# Fitting a nanobody to the helices of a Deinococcus RNA-binding protein

How do you cover an oily patch without stranding the charges beside it? This site on an RNA-binding protein from an unclassified Deinococcus mixes leucines and threonines with arginines, a histidine and an aspartate, so a binder must balance close packing against the cost of taking polar groups out of water.

Target sequence: AAAAHGFHDPHHVKPGVGEATRVFLRRRPAHLILRGENHPDTLHLLTLARQSGVPVTTQADLPYLAVATIAGGAE

Starting nanobody: QVQLVESGGGLVQAGGSLRLSCAASGSIAGFPFVGWYRQAPGKQRELVAAIIRGHGPDYADSVKGRFTLSRDNAKNTVYLQMNSLKPEDTAVYYCNVVTEGNYWGQGTQVTVSS

All structures and outcomes here are model predictions, not experimental results. A script chooses the replacements, and each variant is compared with the baseline, the best design so far. Numbering runs sequentially along each chain, with no antibody scheme.

## G56S, D58F and G101M

This variant's predicted interaction loses a great deal of strength against the baseline, and no reliable pose emerges. Binder D58, in CDR2, forms salt bridges with target R22 and R26, which phenylalanine cannot do. That is a plausible cost, though either glycine replacement could contribute.

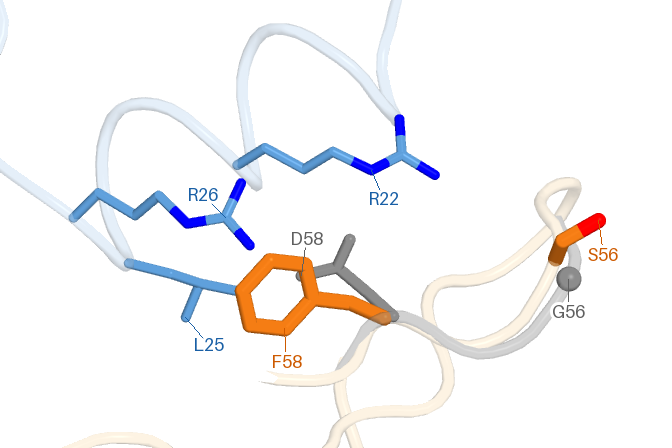
D58F and G56S laid onto the earlier pose near target R22, L25 and R26, with old side chains gray, new ones orange and target residues blue. Throughout, dashed lines are the polar contacts of just the one model drawn; the text counts only contacts that most of the models share.

## H55Y, V98K and E100G

These changes seem to hurt predicted binding badly, leaving the nanobody's placement uncertain. Its CDR3 residue V98 normally nestles against target H44, T47 and L48, where a long, charged lysine is probably hard to accommodate.

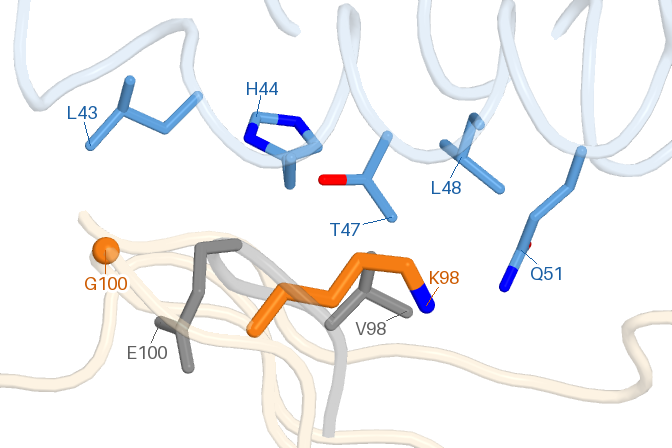
V98K and E100G beside target H44, T47 and L48.

## H55M and E100L

The short version: binding is expected to be worse. In the baseline, binder H55 hydrogen-bonds to the backbone of target G18, while binder E100 rests on target L43. Methionine cannot reproduce histidine's hydrogen bonding, but the variant has no dependable pose to test that explanation.

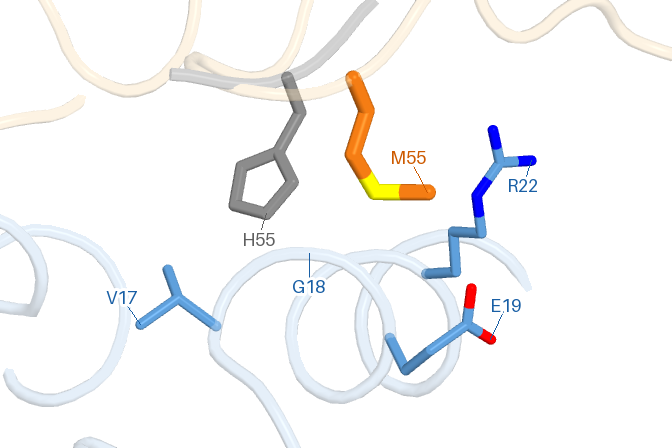
H55M near target V17, G18 and R22.

## F33I, G54R and T99S

The modelled interaction gains considerable strength, and this variant becomes the baseline. In CDR1, I33 keeps phenylalanine's contacts with target T21, L25 and H44. Binder R54 adds a salt bridge to target D41, where glycine had no lasting contact, and binder S99 retains the backbone hydrogen bond to target T47.

Elsewhere, binder Y37 now bonds to the backbone of target L25, and binder A50 and L47 meet target L25 and R26, respectively. Smaller side chains may let the surfaces settle closer, but no replacement can claim the credit alone.

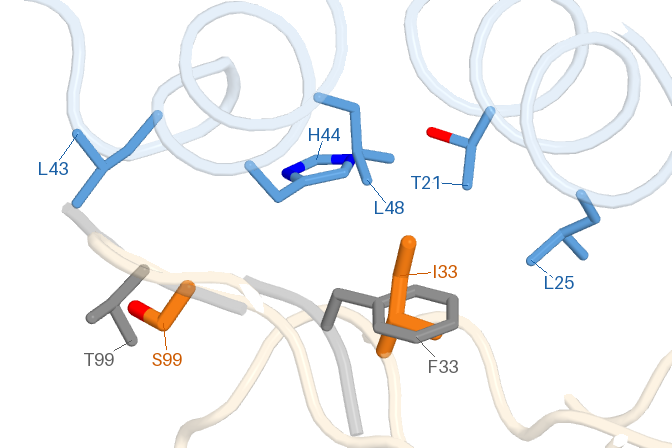
F33I and T99S with target T21, L25, L43 and H44.

## I52T and S99T

This pair appears to do serious harm to predicted binding. Binder I52 lies against target T21 and L25, whereas T52 meets target L48 and Q51 in a different pose. Binder T99 makes no stable contact. Adding a hydroxyl to a nonpolar contact may unsettle the original fit.

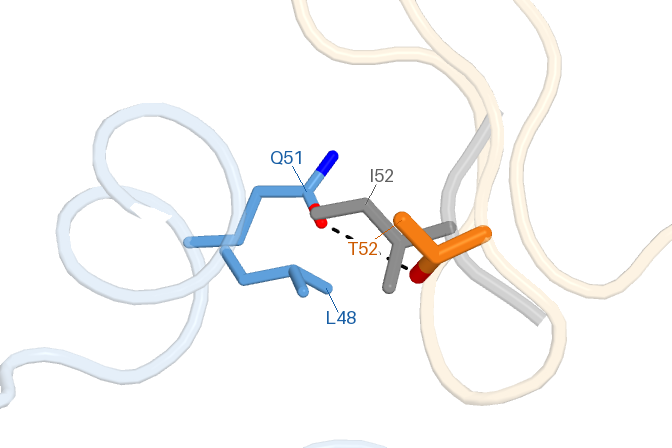
I52T near target L48 and Q51, with the old binder laid onto the new pose.

## R53Q and G101D

In brief, the prediction is weaker binding. Binder R53 pairs with target D41 and bonds to the backbone of target P40. Neutral Q53 instead reaches target L25 in another pose, while binder D101 finds no steady partner. The lost charge may have helped orient the nanobody.

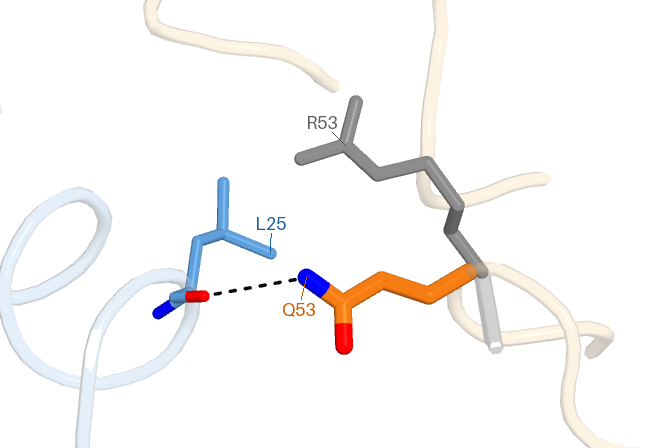
R53Q beside target L25, with the old binder laid onto the new pose.

## P32S, I33V and E100R

The computed interaction loses strength against the baseline. Binder S32 and R100 preserve their predecessors' contacts, but the shorter V33 no longer reaches target T21, and binder A50 parts from target L25. Valine may leave this space underfilled.

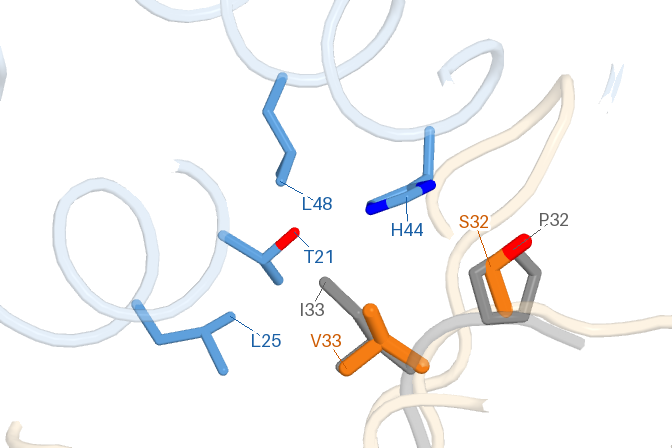
I33V and P32S with target T21, L25 and H44.

## P32N, I33F and S99T

These replacements look very damaging to modelled binding, and no convincing pose remains. They restore the bulkier starting residues at binder positions 33 and 99, which may spoil the close fit. The effect of N32 cannot be separated out.

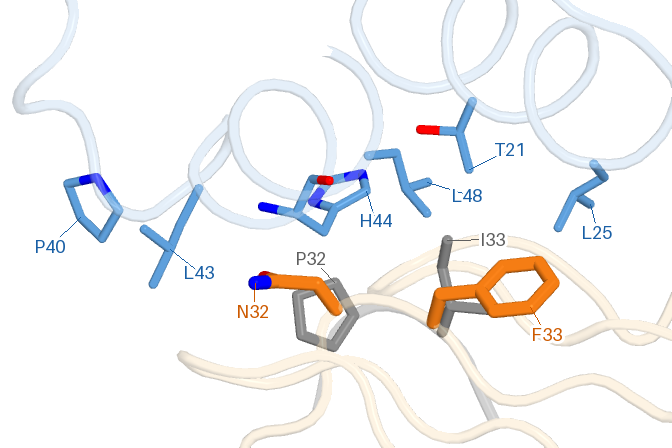
I33F and P32N laid onto the earlier pose near target T21, L25, P40 and H44.

## I52L, V98W and E100N

The upshot is much poorer predicted binding. The nanobody adopts another pose, with its W98 on target T21, L25 and H44, its L52 on target L48 and Q51, and its N100 disengaged. Tryptophan may simply be too large for valine's place.

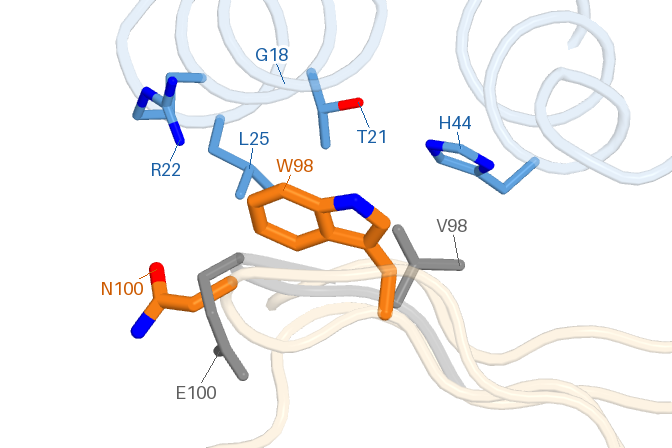
V98W and E100N near target T21, L25 and H44, with the old binder laid onto the new pose.

## V98T and S99G

This variant's predicted interaction is weaker than the baseline's. Threonine resembles valine in size, yet binder T98 keeps only target L48, giving up H44 and T47. Binder G99 still makes its backbone bond. Added polarity at 98 or added flexibility at 99 could explain the loss.

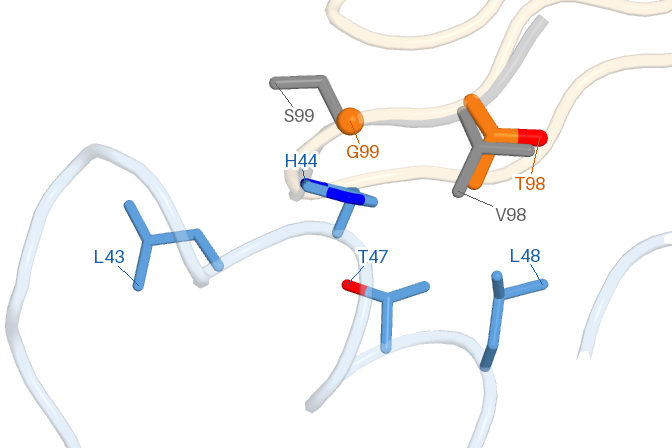
V98T and S99G beside target H44, T47 and L48.

## I33F, E100R and N102D

The combination seems to hurt computed binding. The pose shifts, and binder F33 holds target H44 but loses T21 and L25. Binder R100 only grazes the surface, and D102 trades target Q51 for a hydrogen bond to T47. New contacts, including binder Y37 on target L48, apparently fail to compensate.

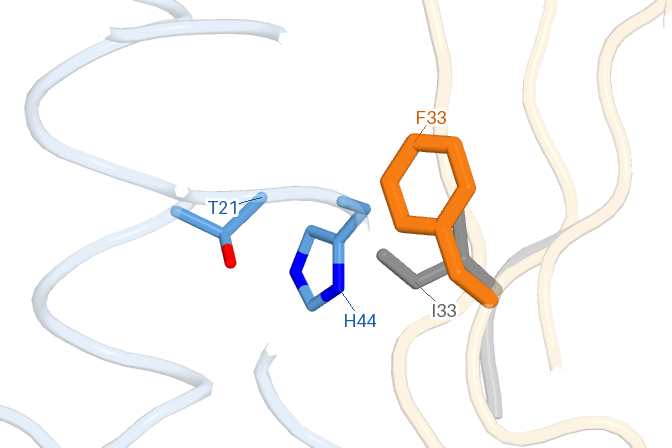
I33F with target T21 and H44, with the old binder laid onto the new pose.

## R53L and S99T

Put simply, expect far worse binding. Binder L53 leans on target H44 in a shifted pose, without arginine's bonds to target P40 and D41. Binder T99 keeps its backbone bond, although its extra methyl group could share the blame.

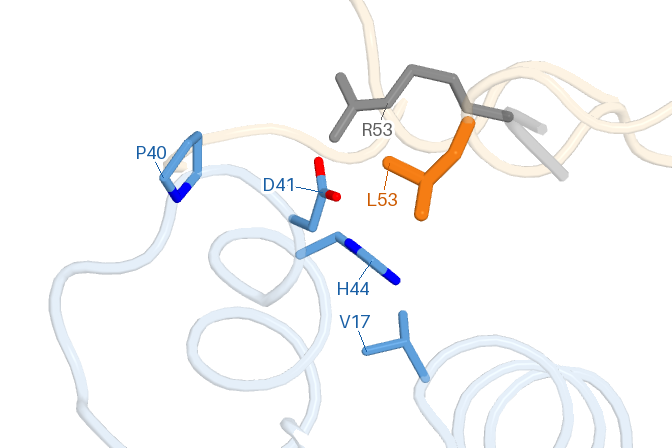
R53L near target P40, D41 and H44.

## R53Y and S99T

The modelled interaction weakens sharply. Binder Y53 has no persistent contact, while T99 still bonds to target T47. Neither leucine nor tyrosine replaces arginine's polar contacts, but both arrive with S99T, so the cause remains ambiguous.

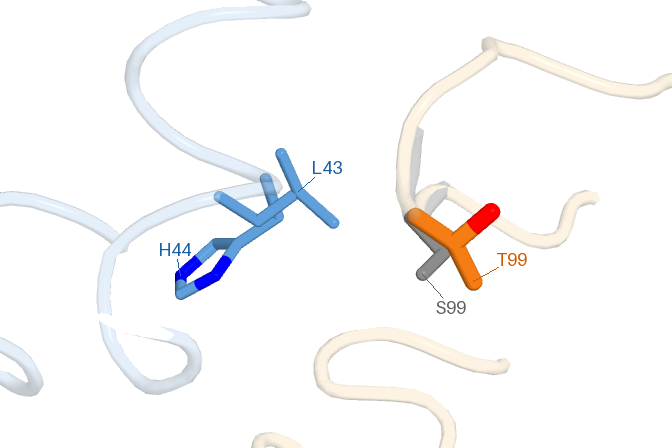
S99T beside target L43 and H44.

## P32N and D58E

This pair seems to help predicted binding and is carried into the baseline. Binder N32 keeps proline's contact with target H44 and adds a hydrogen bond to the backbone of target P40.

In the outgoing baseline, binder D58 forms a salt bridge only with target R26. E58 bridges to R22 as well, plausibly because glutamate reaches farther. Either gain may offset binder E100 losing its contact with target L43.

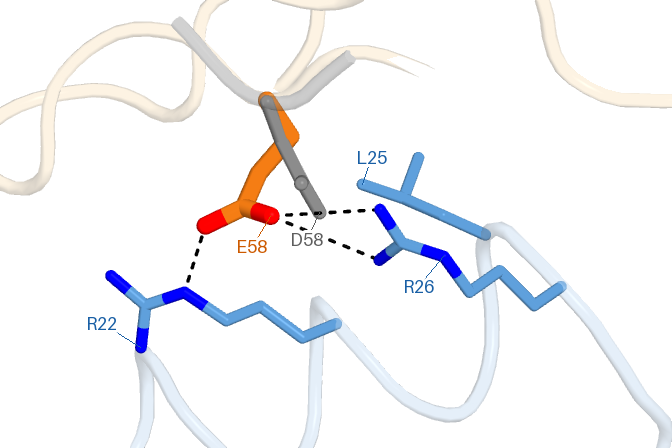
D58E with target R22, L25 and R26.

## I33L and E58N

The short version: much worse predicted binding. In a different pose, binder L33 moves to target T47 and L48, and binder N58 merely brushes target Q51. Removing the charge that engages the target's arginines is a likely cause, though leucine's different branching may matter too.

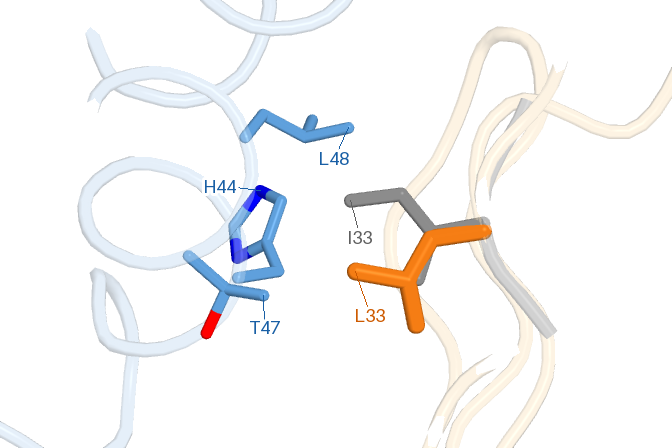
I33L near target H44, T47 and L48, with the old binder laid onto the new pose.

## I33F and E100R

The computed interaction falls far below the baseline in strength, with no trustworthy pose. Binder E100 bonds to target T47 through backbone, which arginine could preserve. Crowding by the ring at binder position 33 is a reasonable guess, but there are no contacts to confirm it.

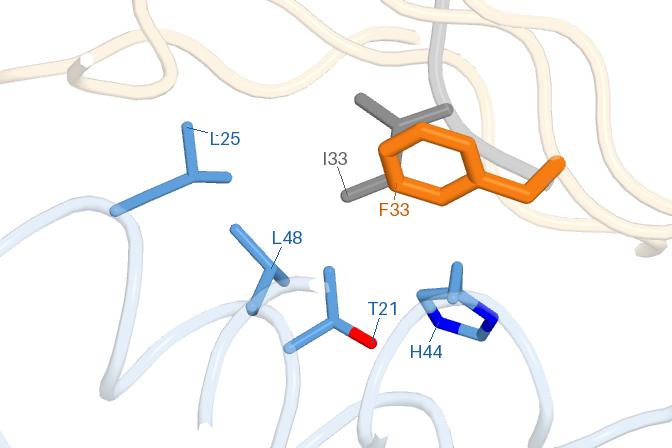
I33F with target T21, L25 and H44.

## What this target wants

The best design carries P32N, F33I, G54R, D58E and T99S. Its interface is confidently modelled, and its predicted binding is far better than the starting nanobody's.

Final sequence: QVQLVESGGGLVQAGGSLRLSCAASGSIAGFNIVGWYRQAPGKQRELVAAIIRRHGPEYADSVKGRFTLSRDNAKNTVYLQMNSLKPEDTAVYYCNVVSEGNYWGQGTQVTVSS

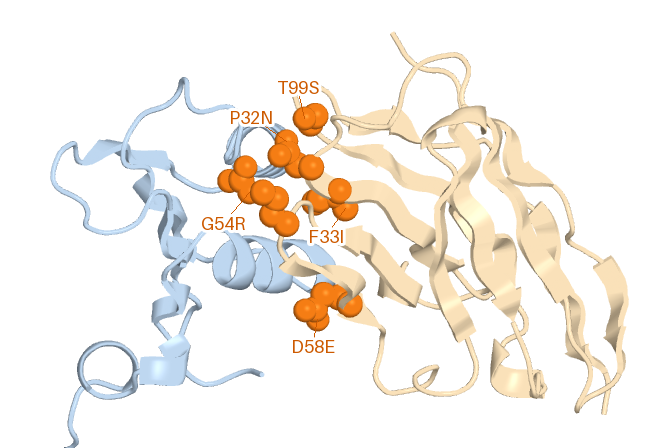
The final complex, with the target pale blue, the binder pale orange and side chains that differ from the start as orange spheres.

The predictions favor a center of compact, branched, nonpolar side chains: binder I33 and I52 against target T21 and L25, and binder V98 against target H44, T47 and L48. Binder Y37, L47 and A50 gather around target L25.

At the edges, they favor complementary charges, with binder E58 facing target R22 and R26, and binder R54 facing target D41. Every variant replacing binder R53 fares worse, although it is not among the final design's contacts. Hydrogen bonds complete the fit: binder N32 to target P40, binder N102 to target Q51, and backbone bonds from binder S99 and E100 to target T47.

Because replacements always come in groups, the warnings are inferences. The predictions argue against polar or bulky residues in the center, against exchanging binder I33 even for valine or leucine, against neutralizing positions 53 or 58, and against replacing the small serine at 99 with threonine.